# Shaping a nanobody against a Moraxella gingipain domain-containing protein

A tyrosine sits among the strands of the target site, where two loops of the starting nanobody meet it. The target is a gingipain domain-containing protein from Moraxella, and the sequence may be a single domain of it.

Target sequence: MGSLMNLGYCSTGVCESVWLALHLLESDYIGAYYVGDSGTDTSSIYGEDSPLAYSYESTPSVVNNGVAYYPIRLHFVGDMPIDESGEQINYVDFSQELLFNPITKEYQ

Starting nanobody: DVQLQESGGGSVQAGGSLTLSCTASGLTSRIKLMGWYRQAPGKERELIATILRFGGPIYKDSVQGRFIITRDNTGDNTKSTVTLQMNRLKPEDTAVYYCNTYSGPGGKNTWGQGTRVTVSS

Structure prediction before any mutation:
């Protein structure tokens, strides 16, 4: 059982963020596990009308099944690079489901 | 595609230090996270440390405060290097350490060949 935290970092006009699962059960420290992509915003470098600019974000939801580490669904919306080279930016609206592996302690 | 070149590793006594390095080349513009997983014999591969393009390091609990991950990108954004400084090593840190990159929407992991680290008591 834990909570989701958005961890973001901005430098030189680019902001990136990820979702972390936090474990608050240990008295001496907080554990953090990577869950998935939360978003990227490049609009401050290029301006919002530039063909090089993009901005997308994901919204998490959980399936409360009574298990310790709930499956997490990330719903992605926005302008996102869709090819391996990163040269094609398209509007997306899709979801990615992540399951916790209790052996590796990772969402996958 | 992304290509990874790993270096570092080796054997050290408990309490010692080692540094691992990994350089990514190719389609580096889409790499969001770079970091390290490790796998000990008979265990699943586990995340040790990872870092965003410009900062924001994340550590497994058991290495927090002992391991330091840093990332350096070339000025032309064609290469990125991640470094893991491992301090106060313990025998339980013995494993093969794999460099990993996580790219873009939909998730694409790229894995290095692995670097053995042995910590003697």
């Amino acid at each position: 059982m834990g909570s989701l935290m958005n961890l973001g970092y901005c430098s030189t006009g680019v902001c990136e963020s990820v979702w972390l699962a936090l474990h608050l059960l240990e008295s001496d420290y907080i554990g953090a596990y990577y869950v998935g992509d939360s978003g990227t915003d490049t609009s401050s470098i290029y301006g919002e009308d530039s063909p090089l600019a993009y901005s997308y974000e994901s919204t998490p939801s959980v399936v409360n099944n009574g298990v310790a580490y709930y499956p997490i669904r990330l719903h992605f919306v926005g302008d996102m690079p869709i090819d391996e080279s990163g040269e094609q930016i398209n509007y997306v609206d899709f979801s990615q489901e992540l399951l916790f592996n209790p052996i590796t302690k990772e969402y996958q | 595609d992304v290509q990874l070149q790993e270096s570092g590793g080796g054997s050290v006594q408990a309490g010692g230090s080692l540094t691992l390095s990994c350089t990514a080349s190719g389609l580096t513009s889409r790499i969001k996270l770079m970091g390290w997983y490790r796998q000990a014999p008979g265990k699943e591969r586990e995340l040790i440390a990872t870092i965003l393009r410009f900062g924001g390091p994340i550590y497994k609990d058991s290495v927090q405060g002992r391991f330091i991950i840093t990332r350096d990108n070339t000025g032309d954004n064609t290469k990125s290097t991640v470094t893991l400084q491992m301090n106060r090593l313990k025998p339980e840190d013995t494993a093969v350490y794999y460099c990993n990159t996580y790219s873009g929407p939909g998730g694409k992991n790229t894995w290095g060949q692995g670097t053995r680290v042995t910590v003697s008591s």

Every structure and every effect on binding described here comes from computation, not experiment.

Numbering runs sequentially along each chain rather than by an antibody scheme. Target residues are marked as such, and all others belong to the nanobody, whose binding loops are CDR1, CDR2 and CDR3. Each variant is compared with its parent, the best design so far.

## CDR1 and CDR2 on the strands, and the CDR3 tip

Is Leu33Lys affinity-enhancing, affinity-reducing or neutral?

Result: Affinity-reducing, by prediction, so Leu33 stays. This CDR1 leucine rests against target Val18 and Tyr34, while the variant cannot be placed reliably. A charged amine probably suits that largely nonpolar patch poorly.

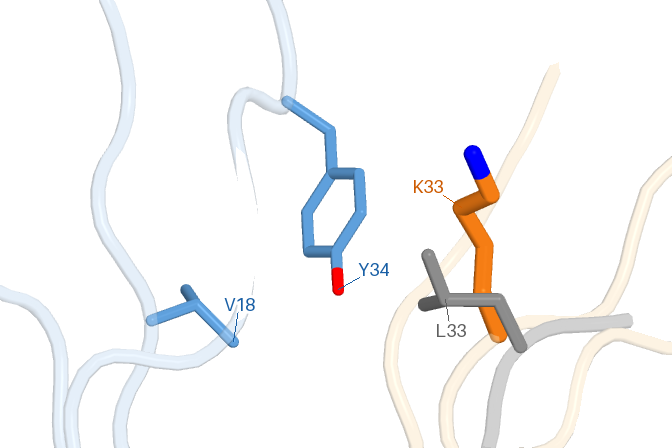
Leu33Lys is shown with the old side chain gray, the new one orange, and target Val18 and Tyr34 blue. Only one of the repeated predictions is pictured each time, with dashes for its possible hydrogen bonds; the text goes by what most predictions agree on, which may be fewer bonds.

Would Ile58Val hurt how the nanobody sticks?

Result: No, it likely has no real effect on predicted binding, and the parent stands. In CDR2, isoleucine touches target Leu7 and Leu20. The shorter valine keeps only the former, suggesting that this small loss of hydrophobic contact is tolerable.

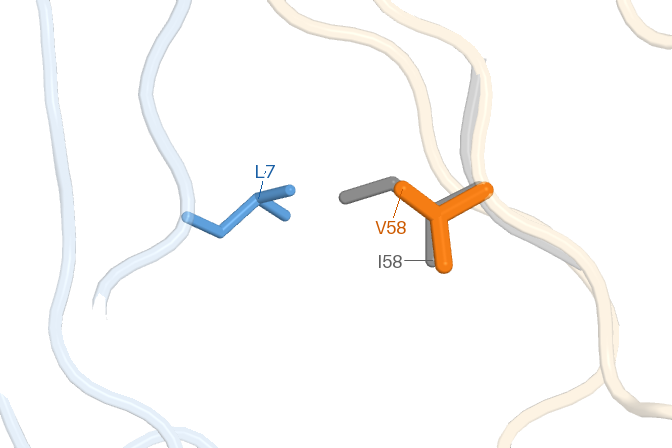
Ile58Val is shown beside target Leu7, with the old binder laid onto the new pose.

Do Phe54Val and Pro105His together compromise recognition of the target?

Result: No, predicted recognition improves, and both changes carry forward. In CDR2, Phe54 lies against target Tyr9 and Ser11, with a backbone hydrogen bond to the tyrosine. Valine loses that bond and nestles against target Tyr9, Val14 and Glu16. In CDR3, His105 keeps proline's contact with target Met80 and adds a hydrogen bond to the backbone of target Pro81. This variant alone cannot divide the credit.

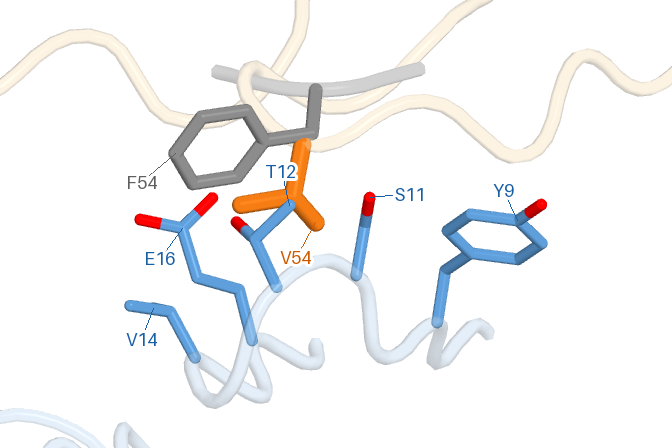
Phe54Val is shown with target Tyr9, Ser11, Thr12, Val14 and Glu16.

Does Lys32Trp enhance affinity, reduce it or leave it alone?

Result: It greatly reduces predicted affinity, so Lys32 stays. This CDR1 lysine forms a salt bridge with target Asp37 and hydrogen bonds to target Thr40 and the backbones of target Ser17 and Gly39. Tryptophan yields no dependable pose, probably because a bulky, uncharged ring cannot replace an amine among those oxygens.

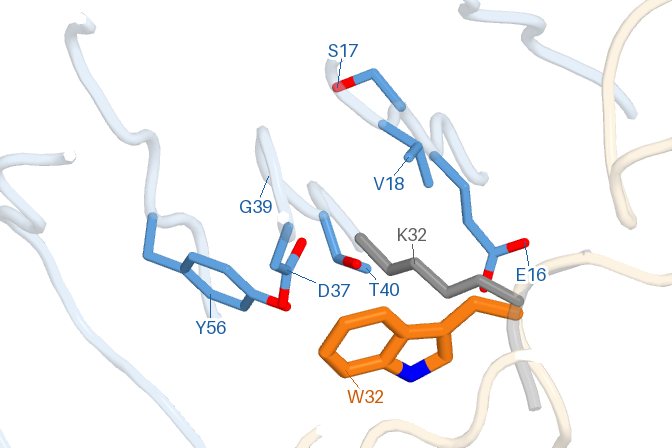
Lys32Trp is laid onto the parent's pose, near target Ser17, Asp37, Gly39 and Thr40.

Would Leu52Ala hurt binding?

Result: Yes, it is predicted to hurt badly, and Leu52 stays. The CDR2 leucine fits against target Leu7, Gly8, Tyr9 and Glu16. With alanine the binding arrangement becomes uncertain, plausibly because a methyl group leaves this space unfilled.

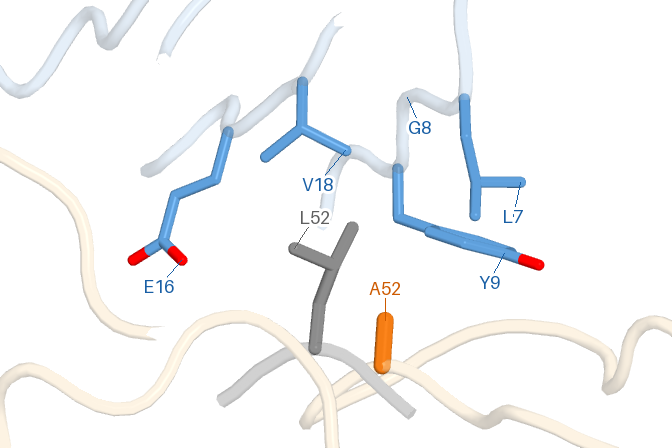
Leu52Ala is shown with target Leu7, Gly8, Tyr9, Glu16 and Val18.

## CDR3 and the neighbouring aspartate

Does Tyr102His compromise recognition?

Result: No, modelled recognition improves, and His102 joins the parent. In CDR3, tyrosine contacts target Val18, Tyr34 and Gly36 and hydrogen bonds to the target backbone. Histidine keeps only target Tyr34, but the Ser103 backbone now bonds to that residue, and His105 reaches target Phe94. The smaller ring may let the loop settle better, despite some lost contacts at Leu33 and Tyr37.

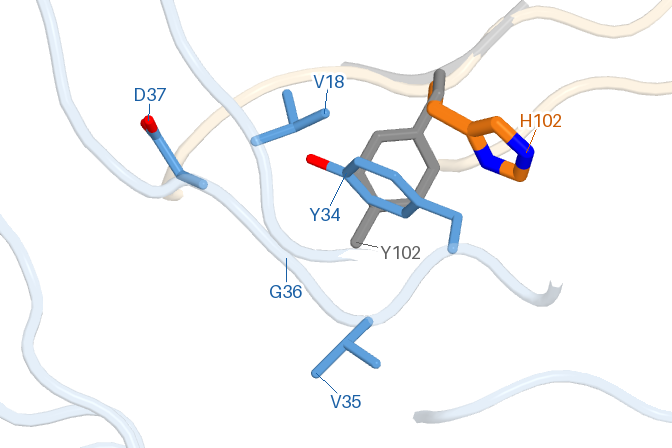
Tyr102His is shown with target Val18, Tyr34, Val35, Gly36 and Asp37.

How would you classify Lys32Arg: affinity-enhancing, affinity-reducing or neutral?

Result: Affinity-reducing in the model, so lysine remains. Arginine preserves the salt bridge with target Asp37 but loses the hydrogen bonds to target Ser17, Gly39 and Thr40. Positive charge alone seems insufficient: lysine's compact tip probably fits where arginine's broad, flat one does not.

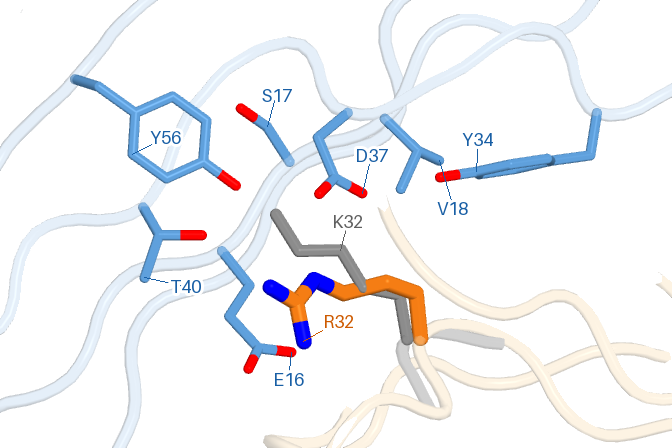
Lys32Arg is shown among target residues including Ser17, Asp37 and Thr40.

Would Gly106Phe hurt the nanobody's hold?

Result: No, it is predicted to help, and Phe106 is kept. Glycine makes no lasting contact from this CDR3 position, whereas phenylalanine meets target Met80, Ile82 and Phe94. Covering that hydrophobic patch is a plausible benefit. Elsewhere, Arg30 gains contact with target Ser85 and Gly86, and His105 with target Asp37.

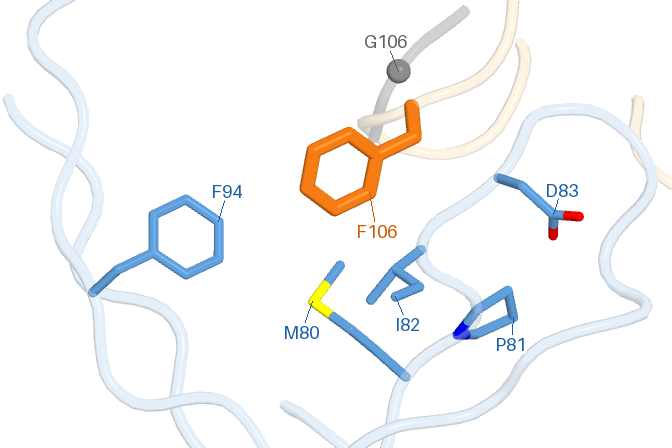
Gly106Phe is shown with target Met80, Pro81, Ile82, Asp83 and Phe94.

Does Asn109Leu compromise recognition?

Result: Yes, predicted recognition suffers, so Asn109 stays. This CDR3 asparagine only grazes target Tyr34. Leucine instead leans on target Glu106, a charged and probably unrewarding partner for a hydrocarbon. Arg30 also loses target Ser85 and Gly86, and His105 loses target Phe94.

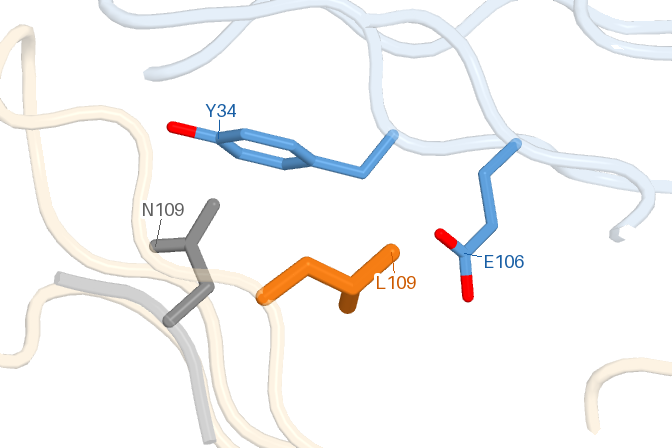
Asn109Leu is shown with target Tyr34 and Glu106.

## The strand surface beneath CDR2

Is Leu52Phe affinity-enhancing, affinity-reducing or neutral?

Result: It is computed to be affinity-reducing, and the parent stands. Phenylalanine keeps leucine's contacts with target Leu7, Gly8 and Tyr9 and adds target Glu16 and Ser17. However, Val54 loses target Val14, and Arg30 loses target Ser85 and Gly86. The larger ring may gain its contacts by unsettling others.

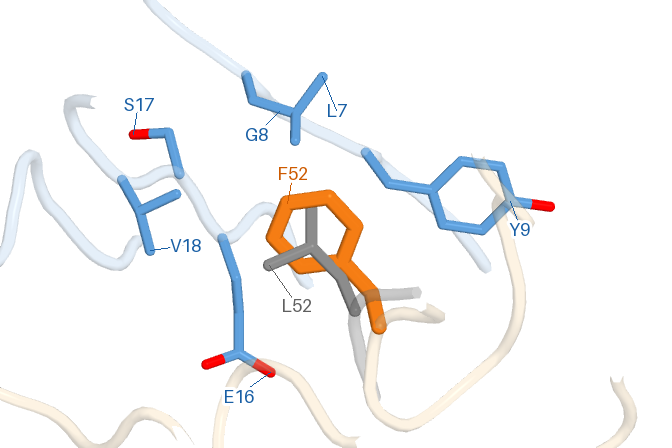
Leu52Phe is shown with target Leu7, Gly8, Tyr9, Glu16, Ser17 and Val18.

Would Leu52Ile hurt binding?

Result: No, little effect is expected, and leucine is retained. Isoleucine keeps target Leu7 and Gly8 and trades target Tyr9 for target Glu16, Ser17 and Val18, while Arg53 picks up target Tyr9 and Ser11. Taken with alanine and phenylalanine, this suggests that a medium-sized aliphatic side chain fits best.

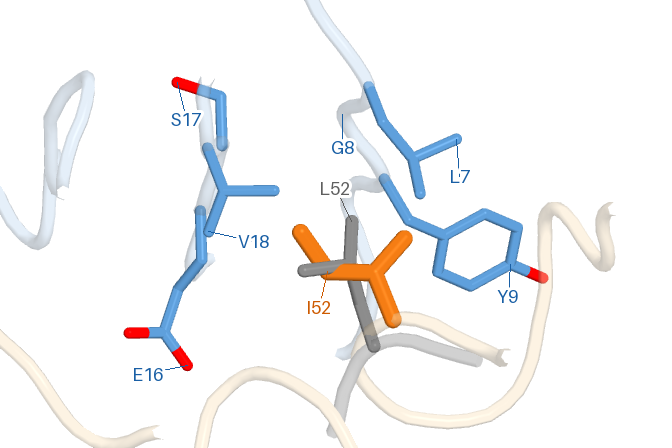
Leu52Ile is shown with target Leu7, Gly8, Tyr9, Glu16, Ser17 and Val18.

## CDR3 and the target's aromatic rings

Do His102Leu and Phe106His together compromise recognition?

Result: Yes, predicted recognition is severely compromised, and neither is kept. Leu102 retains target Tyr34 and adds target Val18 and Gly36. His106 leaves the patch of target Met80, Ile82 and Phe94, making a backbone hydrogen bond to target Gln96 instead. Lost hydrophobic cover, a reseated loop or both could be responsible, so neither change takes the blame alone.

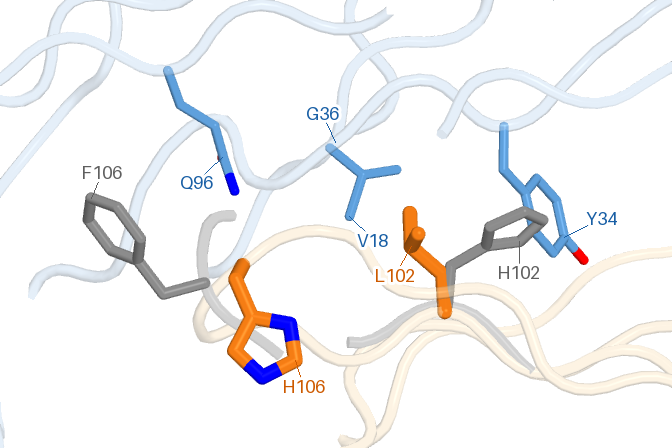
His102Leu and Phe106His are shown with target Val18, Tyr34, Gly36 and Gln96, the old binder laid onto the new pose.

Does His102Met enhance affinity, reduce it or leave it alone?

Result: It reduces computed affinity, so His102 stays. Both side chains touch target Tyr34, so the local contacts do not explain the difference. Farther away, Lys32 loses a hydrogen bond to target Tyr56 and Arg30 loses target Ser85 and Gly86, hinting at a shifted fit.

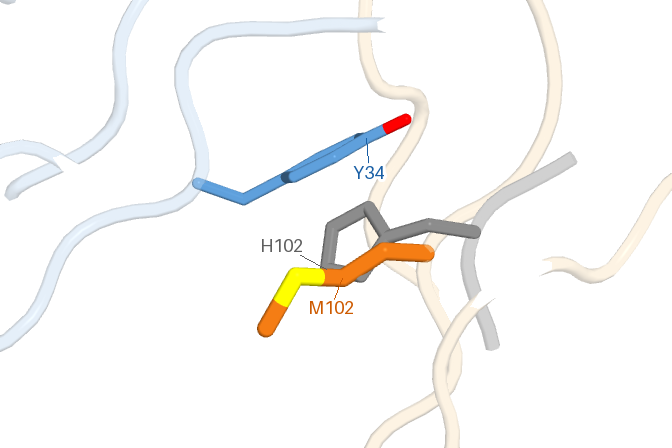
His102Met is shown beside target Tyr34.

Would His105Pro hurt how the nanobody sticks?

Result: Yes, it is predicted to hurt, and His105 stays. Histidine contacts target Asp37, Phe76, Phe94 and Gln96, hydrogen bonding to the glutamine and, through its own backbone, to the aspartate. Proline touches target Asp37, Phe76 and Met80 but makes neither bond, consistent with its lack of a hydrogen-bond donor. This reversal supports a role for His105 in the earlier paired gain, though it leaves Val54's share unknown.

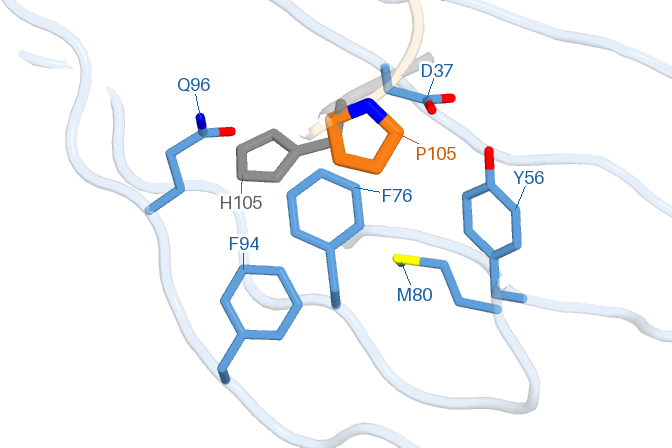
His105Pro is shown with target Asp37, Tyr56, Phe76, Met80, Phe94 and Gln96.

## The CDR2 and CDR3 flanks

Does Ile58Tyr compromise recognition?

Result: No, recognition is predicted to improve, and Tyr58 carries forward. In this parent, isoleucine touches target Met5 and Leu7. Tyrosine keeps both and extends to target Leu20 and Ala32. Its ring probably covers this hydrophobic surface more fully than either isoleucine or valine can.

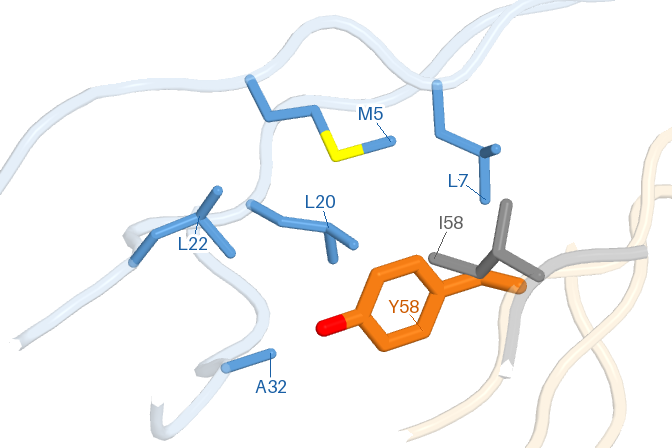
Ile58Tyr is shown with target Met5, Leu7, Leu20, Leu22 and Ala32.

Is Leu52Ile with Arg53Asn affinity-enhancing, affinity-reducing or neutral?

Result: Affinity-reducing, by prediction, so the parent stands. Isoleucine gives up target Leu7 and Val18 and gains target Ser17. Next door in CDR2, Arg53 only brushes target Glu16, whereas asparagine rests on target Tyr9. Val54 also loses target Val14 and Glu16. Since Leu52Ile was neutral in an earlier parent, removing a positive charge near the glutamate may matter, but Arg53Asn is not tested alone.

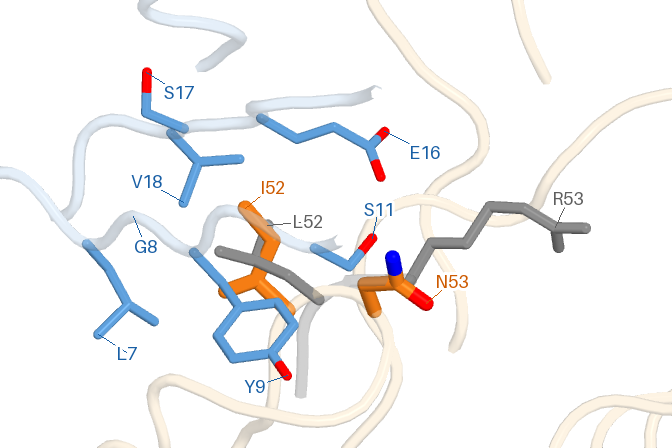
Leu52Ile and Arg53Asn are shown among target residues including Leu7, Tyr9, Glu16 and Ser17.

Would Phe106Asn with Lys108Asn hurt binding?

Result: No, the model suggests no real effect, and the parent is retained. Phe106 covers target Met80, Ile82 and Phe94, and Lys108, also in CDR3, forms a salt bridge with target Glu84. Neither asparagine keeps a stable contact. Asn109 gains a hydrogen bond to target Glu106 and Lys32 meets target Val18, but the contacts do not really explain why the losses cost so little.

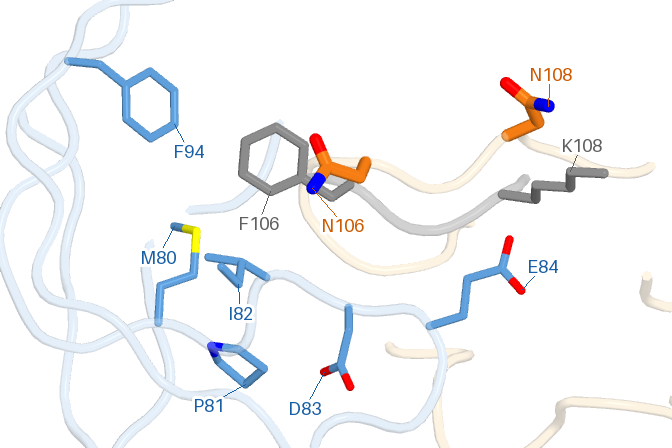
Phe106Asn and Lys108Asn are shown among target residues including Met80, Ile82, Glu84 and Phe94.

## The whole interface

The best design is the Ile58Tyr variant, which also carries Phe54Val, Tyr102His, Pro105His and Gly106Phe. It is predicted to bind far better than the starting nanobody, and its interface is modelled with confidence.

Final nanobody: DVQLQESGGGSVQAGGSLTLSCTASGLTSRIKLMGWYRQAPGKERELIATILRVGGPYYKDSVQGRFIITRDNTGDNTKSTVTLQMNRLKPEDTAVYYCNTHSGHFGKNTWGQGTRVTVSS

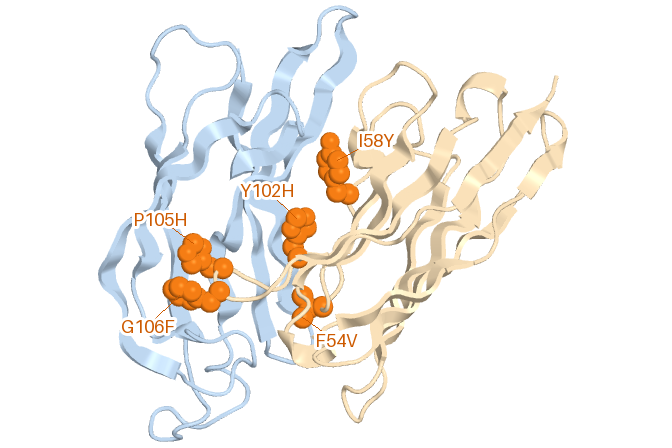
The final complex is shown with the target pale blue, the binder pale orange, and side chains that differ from the start as orange spheres.

In CDR1, the predictions favor lysine at position 32, pairing with target Asp37 and hydrogen bonding nearby, and leucine at 33 against target Val18 and Tyr34. In CDR2, they favor leucine or isoleucine at 52 and tyrosine at 58, spread over the hydrophobic surface around target Leu7. Arg53 and Val54 are reasonable to keep, although their evidence comes only from paired changes.

In CDR3, they favor histidine at 102 beside target Tyr34, and histidine at 105, where it both packs and hydrogen bonds. Phenylalanine outperforms glycine at 106, yet it and Lys108 can be replaced together by asparagines at little predicted cost, so neither appears essential.

The predictions argue against arginine or tryptophan at 32, lysine at 33, a much smaller or larger side chain at 52, methionine or tyrosine at 102, proline at 105, leucine at 109, and Leu102 combined with His106. Added contact at one position is no guarantee of improvement, so judge each side chain by how the whole interface fits around it.